Target, a plasmid stabilization system protein from Campylobacterota (possibly a single domain of it): MVYNIQYDPKALKQLKKLDKSIALLILDGIEEFASNPVLTKIKKLKTPFDGAYRLRICDYRVVFYQEDNLMLISKIAHRKDVYI

Starting binder, a nanobody (VHH): QVKLQESGGGLVQPGGSLRLSCASSVPISRINVMGWYRQAPGKQRELVAGITKRGMTVYADSVKGRFTISRDDAKNTVFLQMNSLTTEDTAVYYCNALAVRGGRVVHYWGQGTQVTVSS

The predicted pose of the binder on its target:
């Protein structure tokens, strides 16, 4: 695995609100990216999320910060609910 | 188009076991989440178990420790091993394929197989 994944409590709460099969889809996609980072699947974000990246999984967006081999998941939301 | 065919349902006594199978018309290695749902008379369809391409699983609380979902990519089949069955497990069980098509989630459903737990 290229990245160690950590979840912010807010991101975990957002996952718990989703349908279980959708949450499973998103978790699988995050782990897939962490083990084989494909840079075309992410976008570097601007204000107010300077230093963060967005990973796209179907209609959902995963916002994360990256430092060395750490991937900190800070937000998980439907694309229509993401301010990025 | 994904076509799904369930088998293995039937009548079983409380405490018994059944193994459901779901054959897919397309390689399950290309399906994002395979799953089992169930619907008892007068109730809403509920997720029982799901499994991803990478083998991550999820279970309904009511079946944890008793049911096991698994996959065999070579046979293009997903299984549900159901142990310690009770009358409350009586339902029609549906196989489901959750696929991403054009960036959207699409569900494909099988026809269902009846599981009846009765003395």
């Amino acid at each position: 695995m290229v990245y160690n994944i950590q979840y912010d409590p807010k991101a975990l709460k957002q996952l718990k609100k989703l349908d279980k099969s959708i949450a499973l889809l998103i978790l699988d996609g995050i782990e897939e990216f962490a083990s084989n980072p494909v840079l075309t699947k992410i976008k570097k974000l601007k204000t107010p999320f300077d230093g963060a990246y967005r990973l796209r999984i179907c209609d959902y967006r995963v916002v994360f910060y990256q430092e060395d081999n750490l991937m900190l998941i800070s937000k998980i939301a439907h694309r229509k609910d993401v301010y990025i | 188009q994904v076509k799904l065919q369930e088998s293995g349902g039937g009548l079983v006594q409380p405490g018994g076991s059944l193994r459901l199978s779901c054959a897919s018309s397309v390689p399950i290695s290309r399906i994002n989440v395979m799953g089992w749902y169930r619907q008892a008379p007068g109730k809403q369809r509920e997720l029982v178990a799901g499994i991803t391409k990478r083998g991550m699983t999820v279970y309904a609380d009511s079946v944890k420790g008793r049911f096991t979902i698994s996959r065999d990519d070579a046979k293009n089949t997903v299984f549900l091993q159901m142990n310690s069955l009770t009358t409350e497990d009586t339902a029609v069980y549906y196989c489901n394929a959750l696929a991403v098509r054009g960036g959207r989630v699409v569900h494909y459903w099988g026809q269902g197989t009846q599981v009846t737990v009765s003395s």

The site was a mostly helical surface of the target, where Leu24, Leu25 and Leu27 lay between Lys20 and Ser21 at one end and the acidic Asp28, Glu31 and Glu32 at the other, with Cys58 in a nearby loop. The binder's CDR2 covered Leu24, Leu27 and the acidic residues, CDR1 and CDR3 met Leu25, and framework Leu47 rested on the target's Lys20. Residues are numbered sequentially along each chain, not by an antibody scheme.

All structures and outcomes were computed, not measured, with each design judged at its predicted interface. Each trial made one change to the current lead, initially the starting binder, and was compared with it.

## Trial 1: M56R

Met56 in the binder's CDR2 lay against the target's Leu27, Asp28 and Glu31. With arginine there, the modelled interface was about as good as before, and the change was not kept. Arg56 packed on the target's Leu24 and Leu27 and formed a salt bridge with Glu31, its long stem probably standing in for methionine.

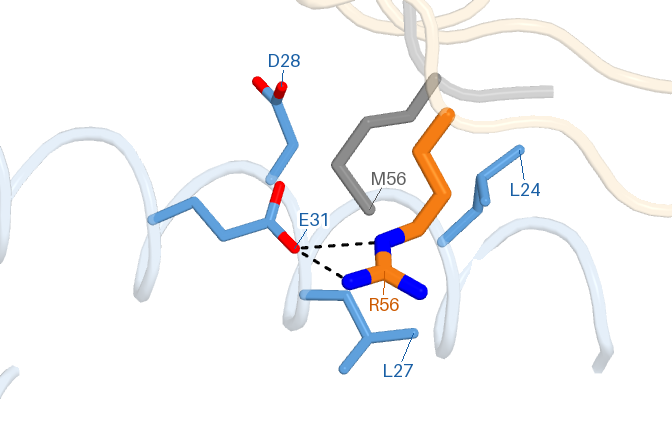
M56R beside target Leu24, Leu27, Asp28 and Glu31, with the old side chain gray, the new one orange and target residues blue. Each close-up shows one of several predicted models, with close polar atoms joined by dashes; only those that persist from model to model count as bonds in the text.

## Trial 2: N32R

The binder's Asn32, in CDR1, touched the target's Leu25. The arginine variant was a poorer predicted binder. Arg32 kept that contact and added a salt bridge to the target's Asp28, but binder Val100 lost its packing on Leu25. The disturbed packing may have outweighed the new charge pair.

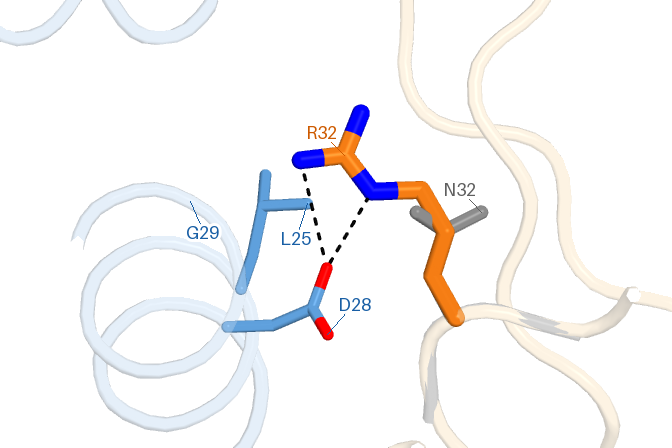
N32R with target Leu25, Asp28 and Gly29, the old binder laid onto the new pose.

## Trial 3: G103S

Gly103 in CDR3 only grazed the target's Cys58 and Asp59. Serine left predicted binding essentially unchanged and was not adopted. It made a backbone-to-backbone hydrogen bond with Asp59, which apparently counted for little at the edge of the site.

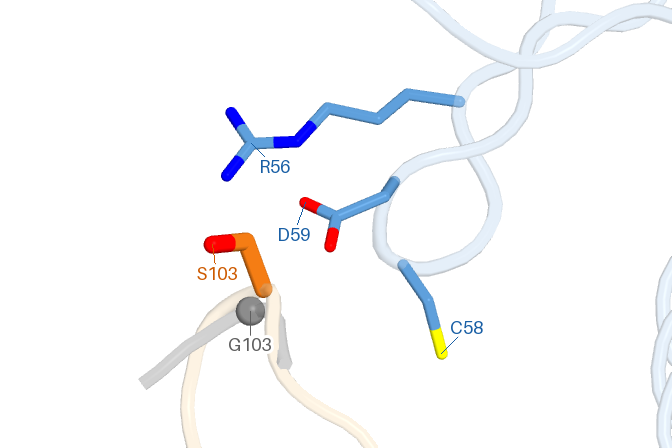
G103S with target Arg56, Cys58 and Asp59.

## Trial 4: M56G

This change removed the binder's Met56 side chain, which covered the target's Leu27, Asp28 and Glu31. The modelled interface deteriorated. Gly56 merely brushed the target's Leu24. Since arginine had been tolerated, the position seemed to need a side chain long enough to reach Leu27 and Glu31.

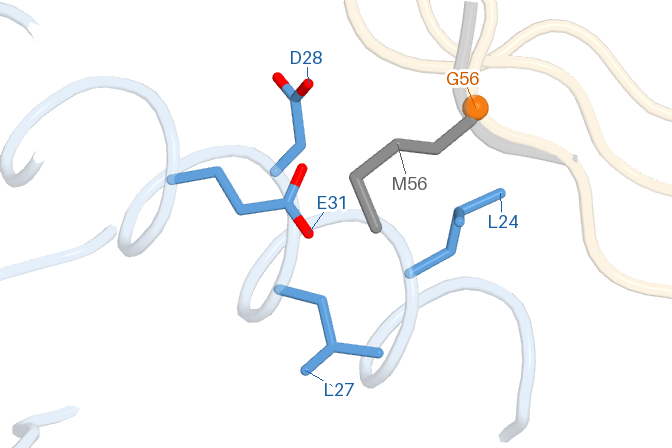
M56G with target Leu24, Leu27, Asp28 and Glu31.

## Trial 5: T52L

Thr52 in CDR2 packed against the target's Leu24 and Asp28 and hydrogen-bonded to the latter. Leucine gave a poorer predicted binder. It touched Leu27 and Asp28 but could not make the side-chain hydrogen bond. Binder Asn32 bonded to Asp28 instead, while binder Arg54 lost packing on the target's Asp28 and Glu32, suggesting that the extra bulk displaced neighbouring residues.

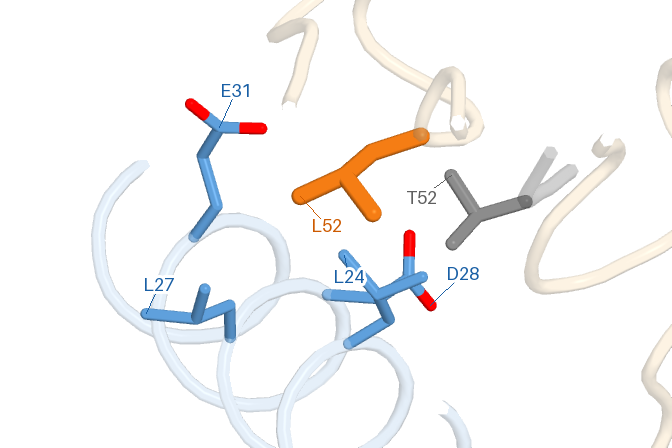
T52L with target Leu24, Leu27, Asp28 and Glu31.

## Trial 6: T52M

The same threonine, set against the target's Leu24 and Asp28, was next replaced by methionine. The modelled interface deteriorated sharply. No reliable pose emerged, so there were no contacts to interpret, though a longer side chain may not have fitted.

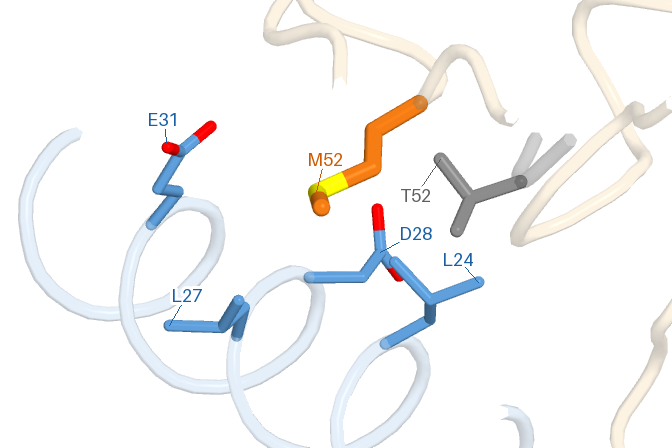
T52M with target Leu24, Leu27, Asp28 and Glu31.

## Trial 7: V105I

In CDR3, Val105 rested on the target's Ile22 and Cys58. The isoleucine variant was a comparable predicted binder, and the current lead stayed. Ile105 kept both contacts and also reached the target's Leu25, so there seemed to be room for another methyl group but little reward for it.

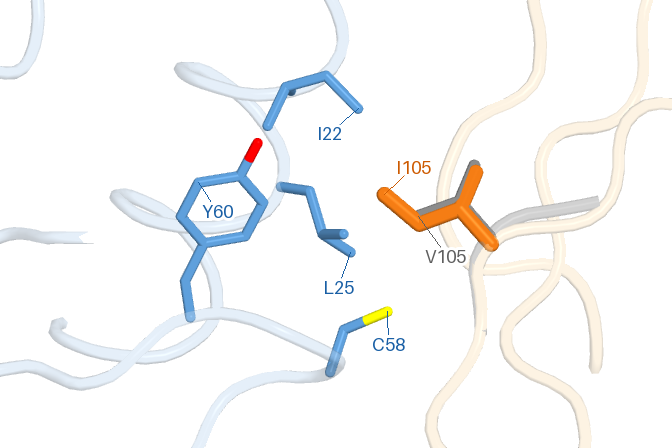
V105I with target Ile22, Leu25, Cys58 and Tyr60.

## Trial 8: T52E

Glutamate replaced the binder's Thr52, which touched the target's Leu24 and hydrogen-bonded to Asp28. The result was a poorer predicted binder. Glu52 still packed on both but brought a negative charge close to Asp28, and binder Arg54 and Met56 lost their packing on that aspartate. Repulsion probably added to the cost of greater size.

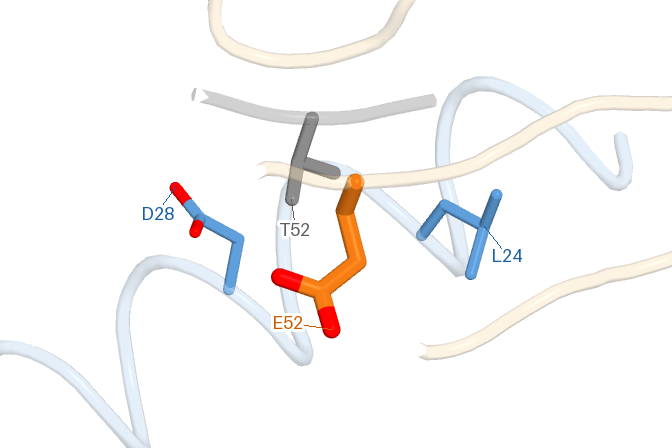
T52E with target Leu24 and Asp28.

## Trial 9: L98I

Leu98 in CDR3 sat on the target's Ser21 and Leu25. On changing it to isoleucine, the modelled interface deteriorated greatly. The complex could not be placed with confidence, leaving the cause uncertain. Isoleucine is the same size but branches nearer the backbone, so shape may have mattered.

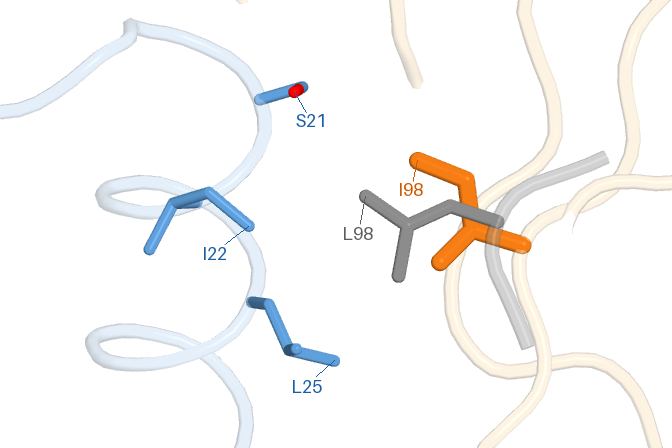
L98I with target Ser21, Ile22 and Leu25.

## Trial 10: R54S

Arg54 in CDR2 packed on the target's Asp28 and Glu32 and formed a salt bridge with Asp28. Serine made the design a poorer predicted binder. Ser54 hydrogen-bonded to the target's Glu31 and binder Lys53 paired with Glu32, but the original salt bridge was gone, as was the bond from binder Thr52 to Asp28. The new contacts apparently did not replace arginine's hold on this patch.

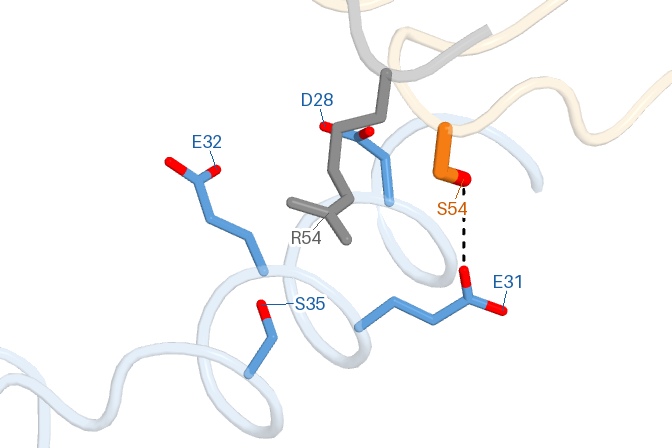
R54S with target Asp28, Glu31, Glu32 and Ser35.

## Trial 11: R54K

Lysine was then tried in place of the binder's Arg54, which met the target's Asp28 and Glu32. The modelled interface deteriorated severely, and no dependable pose was found. Positive charge alone seemed insufficient, perhaps because arginine's flat guanidinium group offers more packing and hydrogen bonds. Why lysine fared worse than serine remained unexplained.

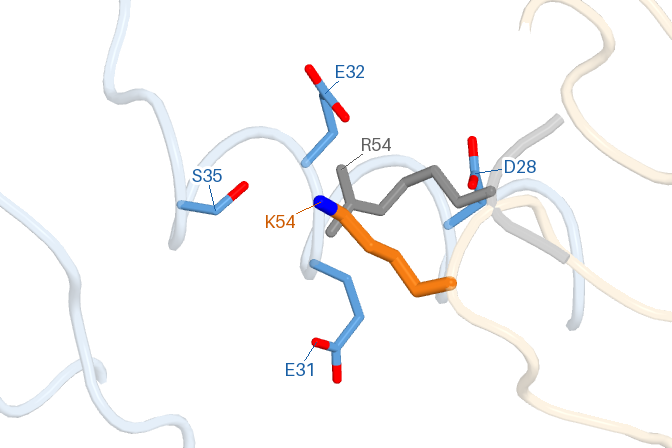
R54K with target Asp28, Glu31, Glu32 and Ser35.

## Trial 12: R104G

Arg104 in CDR3 made only glancing contact with the target's Cys58 and Asp59. With glycine, the design was a poorer predicted binder. Gly104 formed a backbone hydrogen bond to Asp59, but binder Val100 came off the target's Leu25, possibly because the loop had become more flexible.

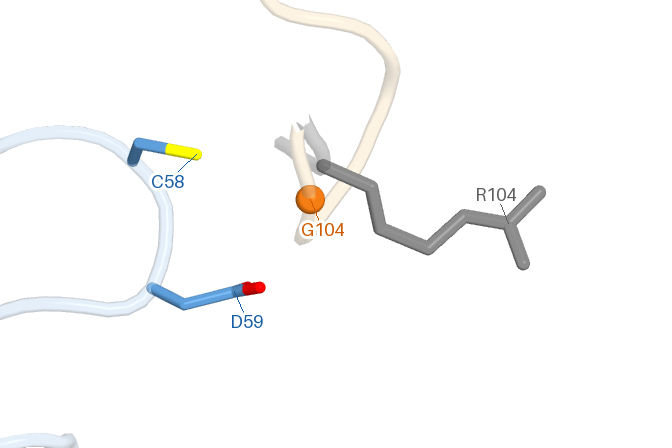
R104G with target Cys58 and Asp59.

## Trial 13: G50W

Gly50 in CDR2 lay just within reach of the target's Leu24. Tryptophan produced a much poorer predicted binder. Without a credible pose the reason was uncertain, but the large ring may have filled space that the target's helix needed.

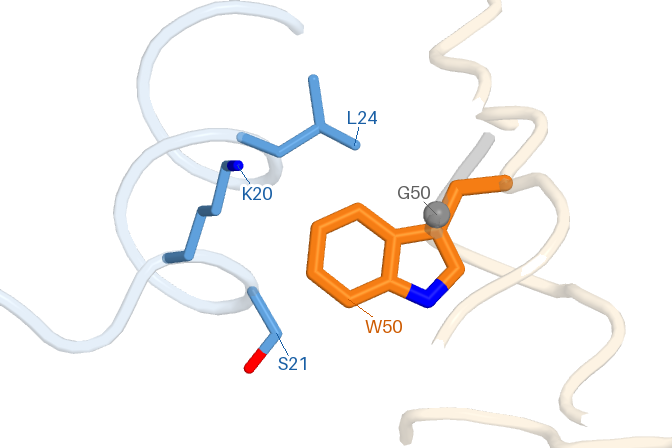
G50W with target Lys20, Ser21 and Leu24.

## Trial 14: K53R

Lys53 in CDR2 had no consistent contact with the target. With arginine, the modelled interface improved, and this variant became the current lead. Arg53 made a salt bridge and a backbone hydrogen bond to the target's Asp28 and packed on Glu32. Binder Asn32 gained a hydrogen bond to Asp28 and binder Val33 met Leu24, while Thr52 lost its bond to Asp28 and Arg54 its packing on Asp28 and Glu32. The gain probably came from recruiting an idle position to the acidic patch.

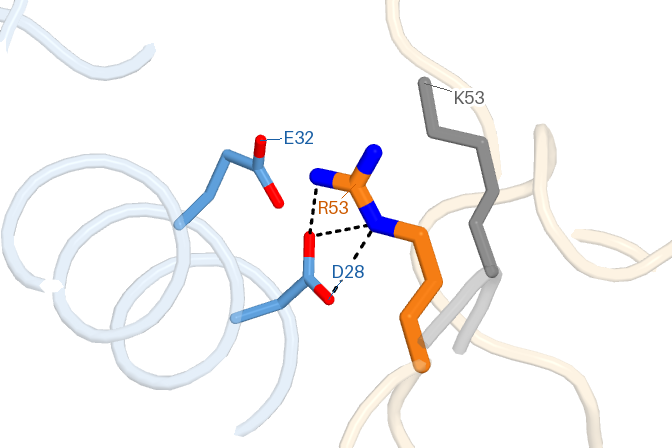
K53R with target Asp28 and Glu32.

## Trial 15: T52Y

In the current lead, Thr52 still packed on the target's Leu24 and Asp28. The tyrosine variant was a far poorer predicted binder and had no trustworthy pose. Every replacement tried here was larger than threonine, so limited space was the simplest shared explanation.

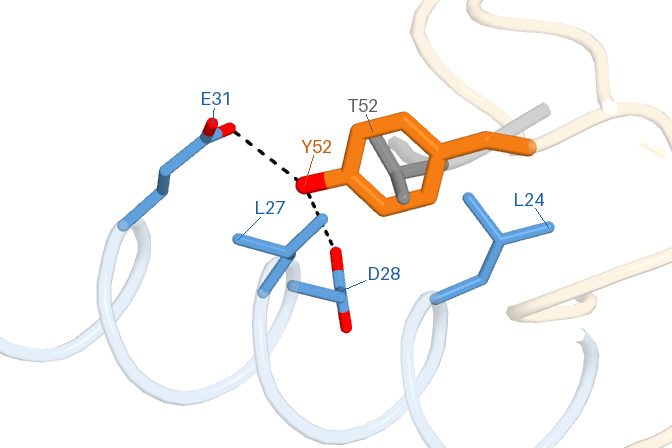
T52Y with target Leu24, Leu27, Asp28 and Glu31.

## Trial 16: V58L

The binder's Val58, in CDR2, touched the target's Lys20 and Leu24. Leucine gave a better predicted binder, which became the current lead and retained Arg53. Leu58 packed on Leu24 alone. It may have fitted that hydrophobic side chain more snugly, although the contacts themselves did not explain the gain.

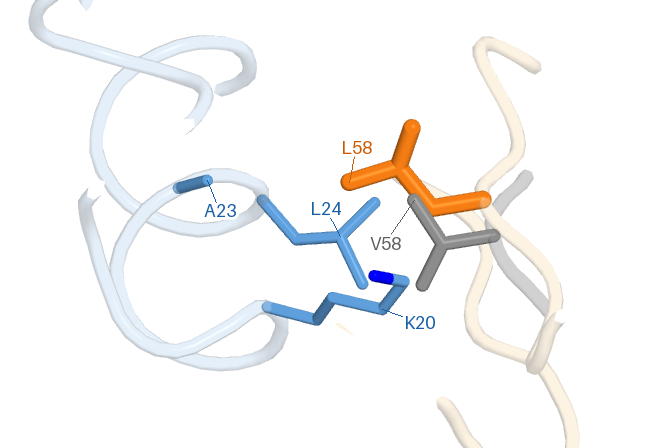
V58L with target Lys20, Ala23 and Leu24.

## Trial 17: N32W

The binder's Asn32 now both touched the target's Leu25 and hydrogen-bonded to Asp28. With tryptophan, the modelled interface deteriorated. Trp32 packed on the target's Leu25 and Cys58, but the bond to Asp28 was lost, along with binder Arg53's backbone bond to it. Binder Thr52 switched its hydrogen bond from the target's Glu31 to Asp28. Like arginine earlier, this large residue seemed to unsettle surrounding contacts.

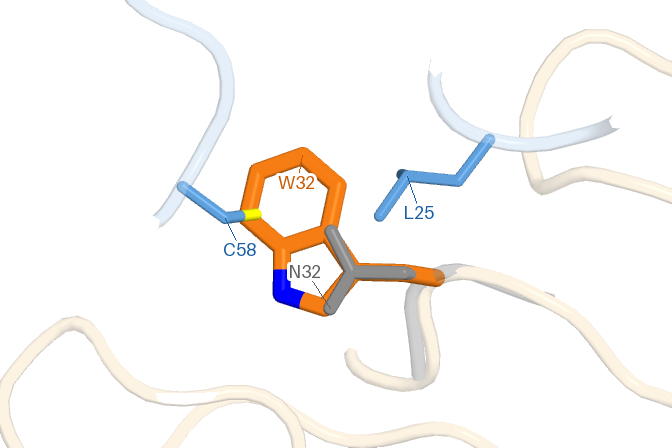
N32W with target Leu25 and Cys58, the old binder laid onto the new pose.

## The resulting design and its site

The best design overall carried K53R and V58L. It was a much better predicted binder than the starting nanobody, and its interface was modelled with confidence.

Final sequence: QVKLQESGGGLVQPGGSLRLSCASSVPISRINVMGWYRQAPGKQRELVAGITRRGMTLYADSVKGRFTISRDDAKNTVFLQMNSLTTEDTAVYYCNALAVRGGRVVHYWGQGTQVTVSS

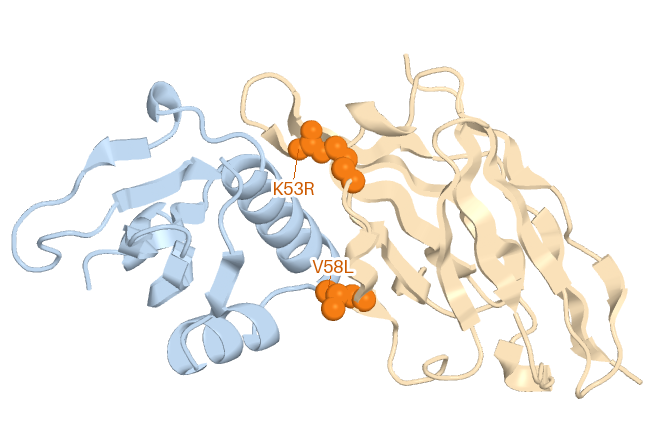
The whole final complex, with the target pale blue, the binder pale orange and the side chains that differ from the start as orange spheres.

The predictions favored hydrophobic cover for the target's leucines: binder Val33 and Leu58 on Leu24, Leu98 and Val100 on Leu25, and a long side chain, methionine or arginine, at position 56 over Leu27. For the acidic patch they favored binder Arg53 on the target's Asp28 and Glu32, with Arg54 beside it, finally resting on Glu31 and Ser35. Small polar residues suited binder positions 32 and 52, where asparagine bonded to the target's Asp28 and threonine to Glu31.

The predictions disfavored extra bulk at binder positions 32, 50 and 52, negative charge beside the target's Asp28, glycine at 56 or 104, and serine at 54. Even the conservative changes L98I and R54K were costly in the models, while added contacts at CDR3 positions 103 and 105 brought no predicted benefit.